Client: The target is a glutaredoxin domain-containing protein from Spirochaetota.

Target sequence: MLKKHERYNMFESIQWLEKEGRGNPAGLTLLTLSTCGFCKSARRYLEERGLAFRYLELNTISPEDKTAIKEEFRAKFERRPSFPTLIIEENRFLVGFNKEQWDEEIFPDNA

Starting binder sequence: GMSLEEFLESKEFKAQQREMERDLQKLLRKHSGSKRKQKLVQEFFSELGYIQLEAIDKGLSPEEVKRLIREMRREFRRILRKNGMSYKFKQ

Modelled complex:
Amino acid sequence: MLKKHERYNMFESIQWLEKEGRGNPAGLTLLTLSTCGFCKSARRYLEERGLAFRYLELNTISPEDKTAIKEEFRAKFERRPSFPTLIIEENRFLVGFNKEQWDEEIFPDNA
Amino acid sequence: GMSLEEFLESKEFKAQQREMERDLQKLLRKHSGSKRKQKLVQEFFSELGYIQLEAIDKGLSPEEVKRLIREMRREFRRILRKNGMSYKFKQ
């Protein structure tokens, strides 16, 4: 009865790449660069576990979108994004791919 | 010489990234019991990402990127040493 449909509102003007899987793709947002090998490891992790997520490559989007993402990330998390960065539920983030940490943060009930 | 785009897609740069990732993952596993030490490793990821994005935004040359990465790796080794995390990654 309340407005439960409006759960994810960061980056709403951005055209994301989306991967199909379990969950809402807006619940897992991956910031990457197309030339970043660490980012490929992070994407593979999510894909191998069948998770829905959205991502983009900041070096391939418009300057306006890149600025908006950097500004919104800084406004919420008080630092500039690095790569890869995984934003979880729009309320926390992980920098760099750390399989053990990602296992704990993404699947806390299985820990 | 080689353009920045060609360098970032090169086998040389990709191999360097794989070596660095292997080294970082070893440090994360070795220090899995210390959130503080794991955070130090994650700050290294932050610096690598900033270098690449800044290079792309400003049009830095491959030589400038190589120099920045060398300087950052030297500083990271110094930080690791000061924190009891000395590292020797070549086997």
């Amino acid at each position: 009865m309340l407005k439960k449909h409006e759960r994810y509102n960061m980056f709403e003007s951005i055209q994301w790449l989306e991967k199909e899987g379990r969950g809402n793709p807006a619940g897992l947002t991956l910031l990457t660069l197309s030339t970043c090998g660490f980012c490929k490891s992070a994407r593979r992790y999510l894909e191998e576990r069948g998770l829905a997520f959205r991502y983009l490559e900041l070096n391939t989007i418009s300057p306006e979108d890149k600025t908006a993402i950097k500004e919104e990330f800084r406004a919420k998390f008080e630092r500039r994004p690095s790569f890869p960065t995984l934003i979880i539920e729009e309320n926390r983030f992980l920098v760099g791919f750390n399989k053990e940490q990602w296992d704990e943060e993404i699947f806390p009930d299985n820990a | 010489g080689m353009s920045l785009e060609e360098f970032l897609e090169s086998k040389e740069f990709k191999a360097q990234q794989r070596e660095m990732e292997r080294d970082l993952q070893k440090l994360l596993r070795k220090h899995s019991g210390s959130k503080r030490k794991q955070k130090l490793v994650q700050e290294f990821f932050s610096e690598l990402g900033y270098i690449q994005l800044e290079a792309i935004d400003k049009g830095l040359s491959p030589e400038e990127v190589k120099r920045l990465i060398r300087e950052m790796r030297r500083e990271f080794r110094r930080i690791l040493r000061k924190n009891g995390m000395s590292y020797k990654f070549k086997q």

Consultant: All structures and binding effects here are computed predictions, not measurements.

Client: The first variant combines E9I, Q25G, L48R and Y50F. The binder's E9 rests on target T35, Q25 hydrogen-bonds to the F97 backbone, and L48 lies against F38. Binder Y50 bonds to the R80 backbone and covers R80, P81 and S82. Tell me whether these mutations affect binding.

Consultant: They seem to: predicted binding weakens greatly. I9 only grazes T35, G25 and R48 make no lasting contact, and F50, lacking the hydroxyl, keeps just its packing against R80. The lost backbone bonds may matter, but no mutation can be singled out. The starting design remains the template, the best so far and the basis for new variants.

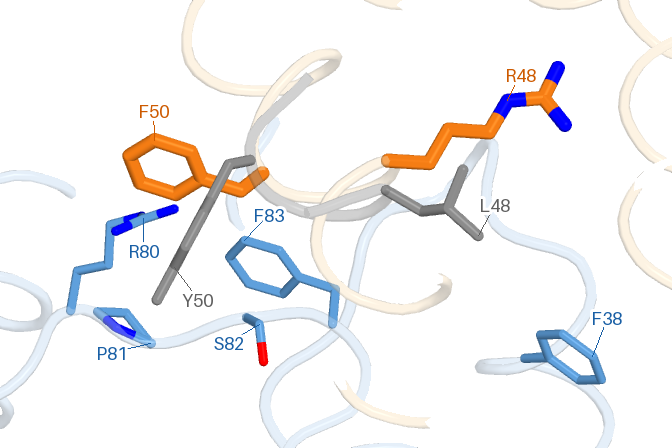
Y50F and L48R near target F38, R80, P81, S82 and F83, with old side chains gray, new ones orange and target residues blue. Throughout, dashed lines are the polar contacts of just the one model drawn; a bond that most other predictions lack is treated as absent in the text.

Client: Binder G49 only brushes target L33, S82 and F83. Would you expect G49A to help engagement?

Consultant: No, it is predicted to hinder it. The new methyl meets F83, but binder Q17 loses its hold on target T35, C36 and G37. That distant loss may outweigh the small packing gain.

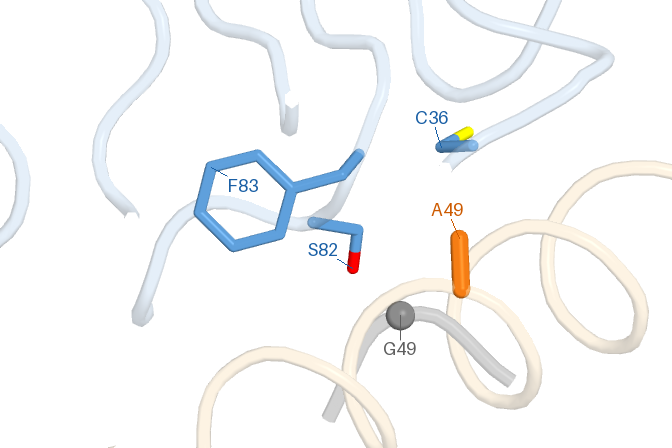
G49A beside target C36, S82 and F83.

Client: Q17, in the binder's second helix, hydrogen-bonds to the backbone of target T35 and G37 and touches C36. Is the Q17M variant expected to keep, gain or lose binding?

Consultant: It is expected to lose binding. Methionine finds no stable contact, and the binder shifts, giving up bonds to target S41 and Q101. Glutamine's amide probably anchors this helix in a way a nonpolar side chain cannot.

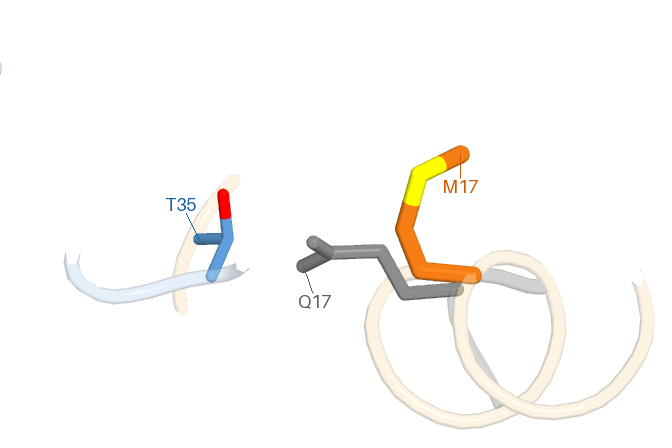
Q17M near target T35, with the old binder laid onto the new pose.

Client: Binder F13 grazes target T35, while Q52 hydrogen-bonds to T35 and leans on L33. Does the variant with F13L and Q52L retain less affinity than the template?

Consultant: Yes, far less is predicted. L13 makes no lasting contact, and L52 keeps L33 but cannot bond to T35. Binder Q17 also loses C36 and G37. Either mutation could be loosening the grip around T35.

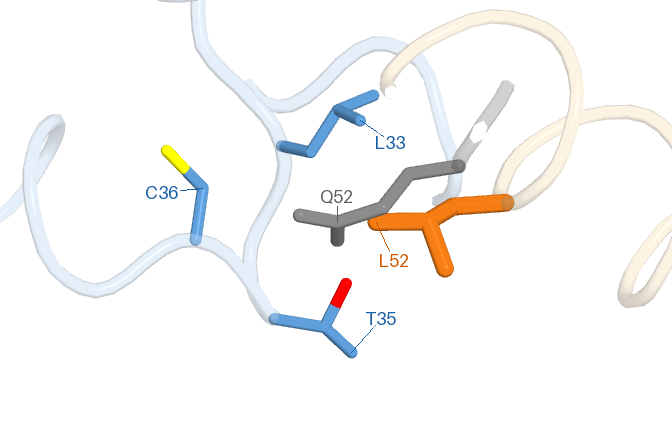
Q52L beside target L33, T35 and C36.

Client: Next come Q17T, L28F, S32N and Q42F. Binder Q17 holds target T35 through G37, L28 touches N98, S32 skims E100, and Q42 bonds to Q101 and the V95 backbone. Would this variant bind better or worse than the template?

Consultant: Worse, by prediction. T17 and N32 sit free, F28 keeps N98, and F42 lies across V95, G96 and F97. The binder shifts and loses bonds to target S41 and F97, so the added aromatic packing apparently fails to replace the polar contacts.

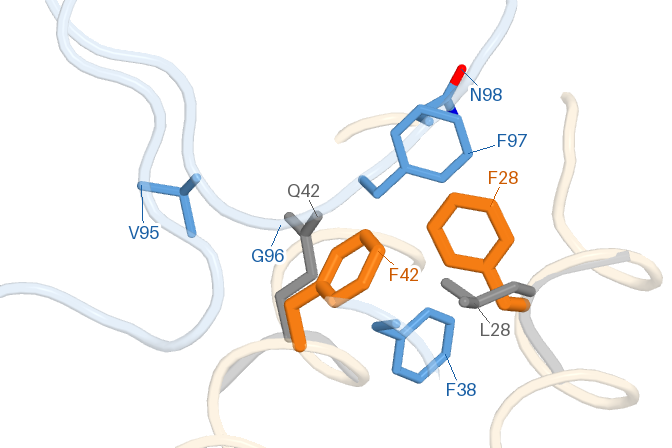
Q42F and L28F near target F38 and V95 through N98, with the old binder laid onto the new pose.

Client: L8, in the binder's first helix, sits against target T35. Estimate whether L8Y improves, impairs or maintains binding.

Consultant: It likely impairs binding, according to the prediction. Tyrosine scarcely reaches T35, and in the shifted pose binder Q17 loses C36 and G37. The larger ring may fit poorly here, despite a new salt bridge from binder E47 to target R80.

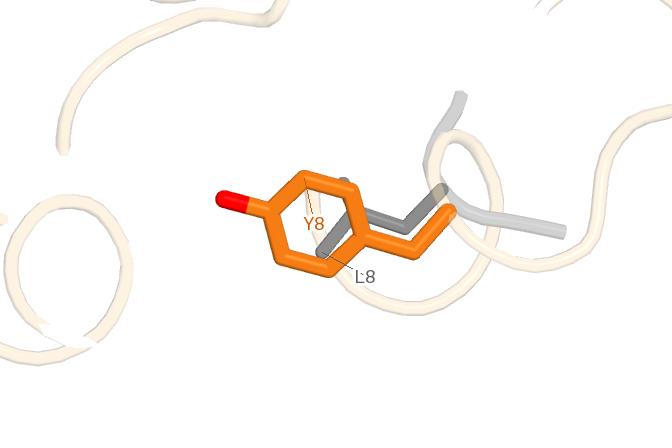
L8Y, with the old binder laid onto the new pose and no target residue close enough to draw.

Client: Binder E9 contacts target T35, and binder Q38 lightly touches N98. Tell me whether E9S with Q38Y affects binding.

Consultant: It seems to: modelled binding weakens. S9 leaves T35, and Y38 still only brushes N98. The binder moves, and its L8 and Q17 also let go of T35, which may explain the decline.

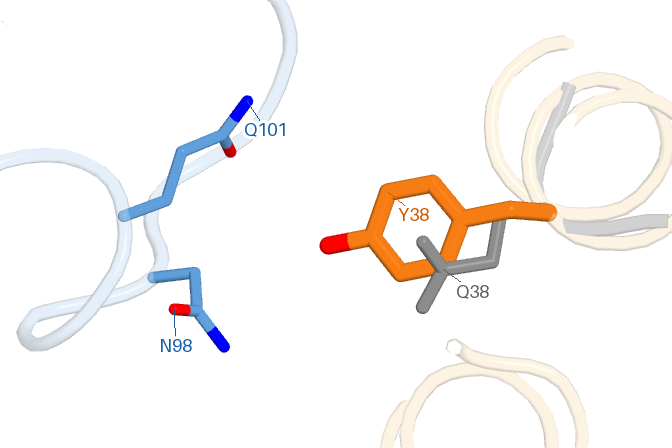
Q38Y near target N98 and Q101, with the old binder laid onto the new pose.

Client: L53, in the binder's third helix, rests against target K70 and F83. Would you expect L53M to help engagement?

Consultant: Yes, it is predicted to help. Methionine keeps both neighbors and adds target L33 and K66. Its flexible chain probably adapts well to the nonpolar side chains and lysine stems there. This variant becomes the template.

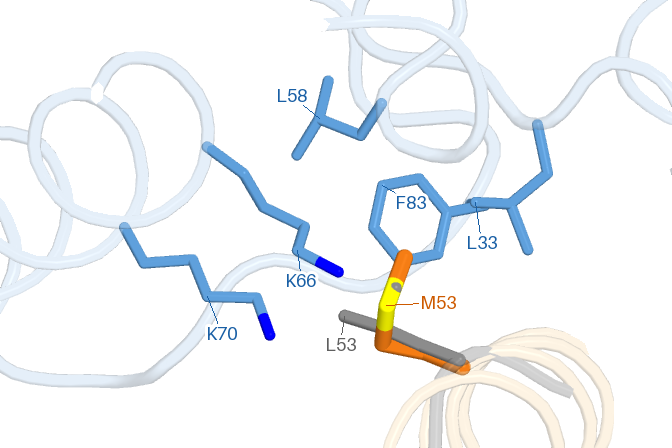
L53M among target L33, L58, K66, K70 and F83.

Client: On this template, binder Q17 still touches target C36 and bonds to the T35 and G37 backbone. Should Q17M keep, gain or lose binding here?

Consultant: It is expected to lose a great deal. M17 again finds no partner, binder L8 and E9 leave T35, and L28 leaves target N98. A loss on both templates strengthens the case for the amide as an anchor.

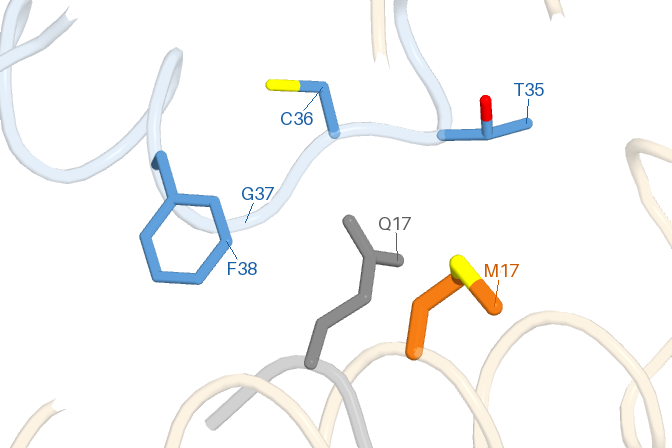
Q17M beside target T35, C36, G37 and F38.

Client: Binder Q42 bonds to target Q101 and the V95 backbone, and G49 skims L33, S82 and F83. Does the variant with Q42R and G49E retain less affinity than the template?

Consultant: Yes, its computed affinity is far lower. No reliable binding arrangement emerges, so contacts cannot explain why. Burying a charge at either position could be costly, but that is conjecture.

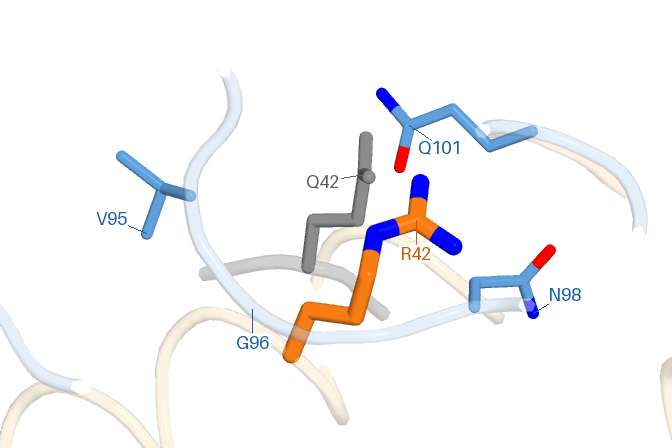
Q42R near target V95, G96, N98 and Q101.

Client: Binder F13 makes only glancing contact with target T35. Would F13L alone bind better or worse than the template?

Consultant: Far worse, in the prediction. Leucine has no lasting target contact, binder E9 loses T35, and Q17 loses C36 and G37. The ring may help position those neighbors, so a residue can matter while hardly touching the target.

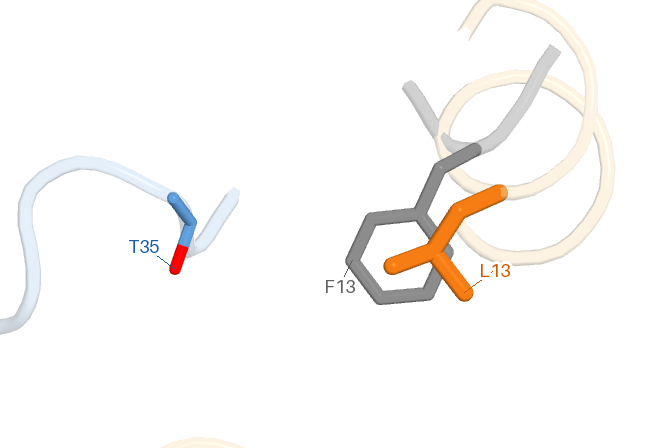
F13L near target T35.

Client: Binder K35 forms a salt bridge with target E104, and binder F45 presses on F38 and G96. Estimate whether K35N with F45L improves, impairs or maintains binding.

Consultant: It likely maintains predicted binding. The salt bridge goes, as does binder L48's contact with F38, but L45 keeps both partners. New bonds from binder Q42 to target G96 and N98 may compensate. The template stays unchanged.

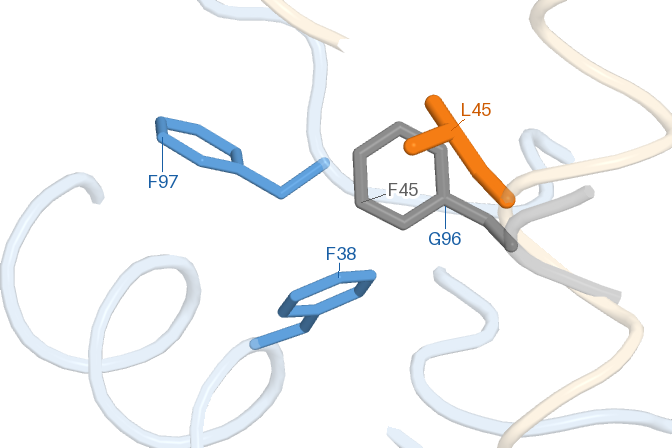
F45L beside target F38, G96 and F97.

Client: Now take E9R, Q17M, Q25S and Q52L. Binder E9 touches target T35, Q17 holds T35 through G37, Q25 bonds to the F97 backbone, and Q52 engages L33 and T35. Tell me whether these affect binding.

Consultant: They seem to: computed binding weakens sharply. R9 and M17 are disengaged, while S25 and L52 merely graze target F38 and L33, respectively. Stripping the glutamines' hydrogen bonds is a plausible cause, though the individual shares are unknown.

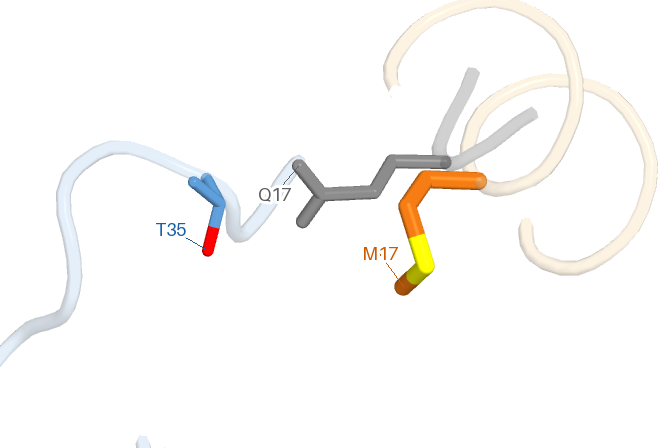
Q17M near target T35, with the old binder laid onto the new pose.

Client: Binder Q17 grips target T35 through G37, L28 meets N98, S46 has a backbone hydrogen bond with S82, and I56 touches N59. Would you expect Q17N, L28N, S46I and I56Y together to help engagement?

Consultant: No, they are predicted to hinder it severely. I46 adds packing against S82 and V95, and Y56 bonds to T35 and N59, but N17 and N28 hardly reach the target. Asparagine keeps an amide at position 17 yet may be too short, although this variant does not isolate that effect.

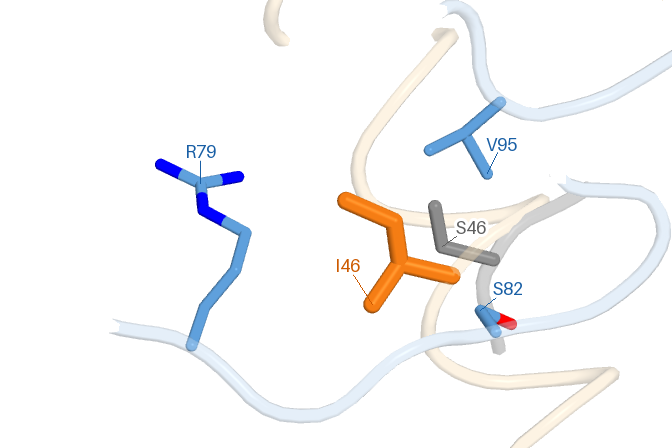
S46I beside target R79, S82 and V95.

Client: Binder L24 just brushes target F38, and S46 has its backbone bond with S82. Is the variant with L24Y and S46A expected to keep, gain or lose binding?

Consultant: It is expected to gain binding. Y24 nestles against target F38 and F97 and bonds to the F97 backbone, while A46 preserves the S82 bond. Binder S32 and Q38 gain bonds to target E100. Tyrosine plausibly suits an aromatic patch with accessible backbone, though S46A may contribute too. Both mutations enter the template.

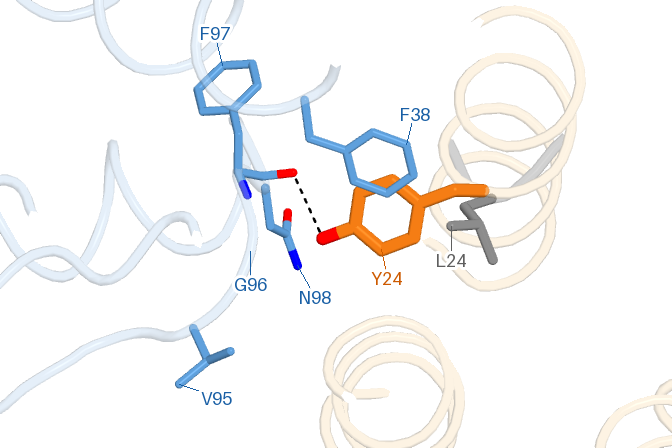
L24Y near target F38 and V95 through N98.

Client: Binder E21 lies against target F38 and hydrogen-bonds to S41. Does the E21M variant retain less affinity than this template?

Consultant: Yes, it is predicted to retain less. Methionine covers G37 and F38 but gives up the S41 bond. The bonds from binder Q25 to F97 and from S32 and Q38 to E100 also go, and these losses probably outweigh the extra packing.

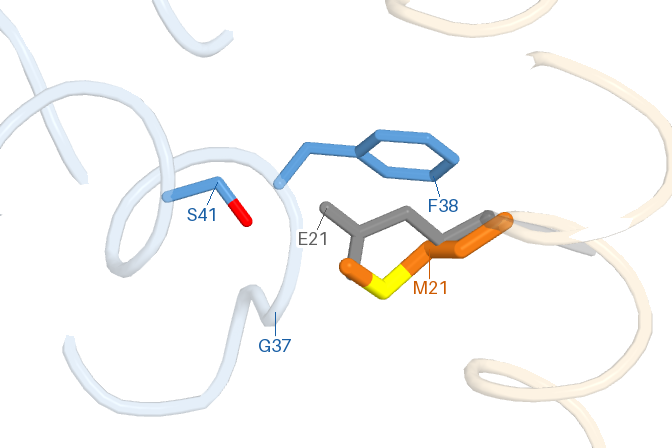
E21M beside target G37, F38 and S41.

Client: Consider E21M with G49N, M53L and L80M. Binder E21 engages target F38 and S41, G49 skims L33, S82 and F83, M53 touches L33, K66 and F83, and L80 has no lasting target contact. Would this variant bind better or worse than the template?

Consultant: Better, by prediction. N49 fits against target C36, F38 and F83 and bonds to the F83 backbone. The restored L53 keeps methionine's partners and adds L58 and N59, M21 covers G37 and F38, and M80 stays off the interface. Binder E47 gains a salt bridge to target R79. Since E21M alone is unfavorable, N49 is a tempting explanation, but no variant isolates it. All four mutations are carried forward.

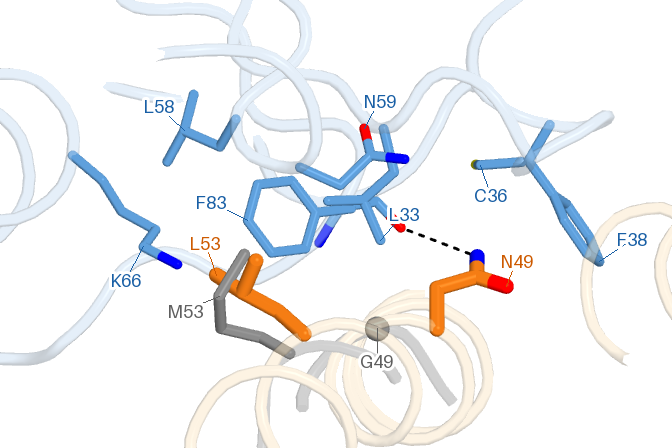
M53L and G49N among target L33, C36, F38, L58, N59, K66 and F83.

Client: Which design is best overall?

Consultant: That last variant, which is predicted to bind far better than the start. It differs by E21M, L24Y, S46A, G49N and L80M, with position 53 back to leucine.

Final binder sequence: GMSLEEFLESKEFKAQQREMMRDYQKLLRKHSGSKRKQKLVQEFFAELNYIQLEAIDKGLSPEEVKRLIREMRREFRRIMRKNGMSYKFKQ

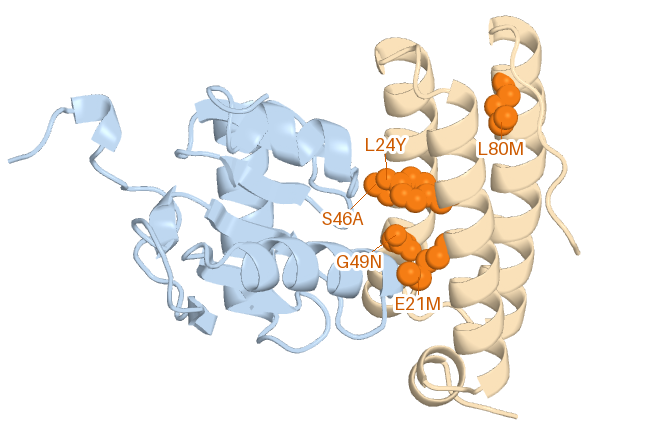
The whole final complex, with the target pale blue, the binder pale orange and side chains that differ from the start as orange spheres.

Client: What does this target want from a binder?

Consultant: The predictions favor nonpolar packing around target F38 and F83, together with hydrogen bonds to exposed target backbone. Binder M20, M21, Y24 and F45 surround F38, and leucine appears tolerable at 45. Leucine or methionine at 53, depending on the surrounding sequence, covers target L33, K66 and F83.

For the backbone bonds, glutamine at binder position 17, reaching target G37, has the clearest support. Tyrosine at 24, glutamine at 42 and asparagine at 49 reach target F97, V95 and F83, respectively, and glutamine at 52 bonds to T35, though the evidence for these comes from combined mutations. Acidic binder residues E43, E47 and D57 complement the target's R79, R80, K66 and K70, but no variant tests them.

The predictions disfavor replacing binder Q17, shrinking F13 to leucine or enlarging L8 to tyrosine, all of which disturb the hold on target T35 through G37. They also argue against G49A or E21M alone, and against putting charges at 42 and 49 together. Overall, they favor added packing that leaves the binder's Q17 anchored to the target backbone.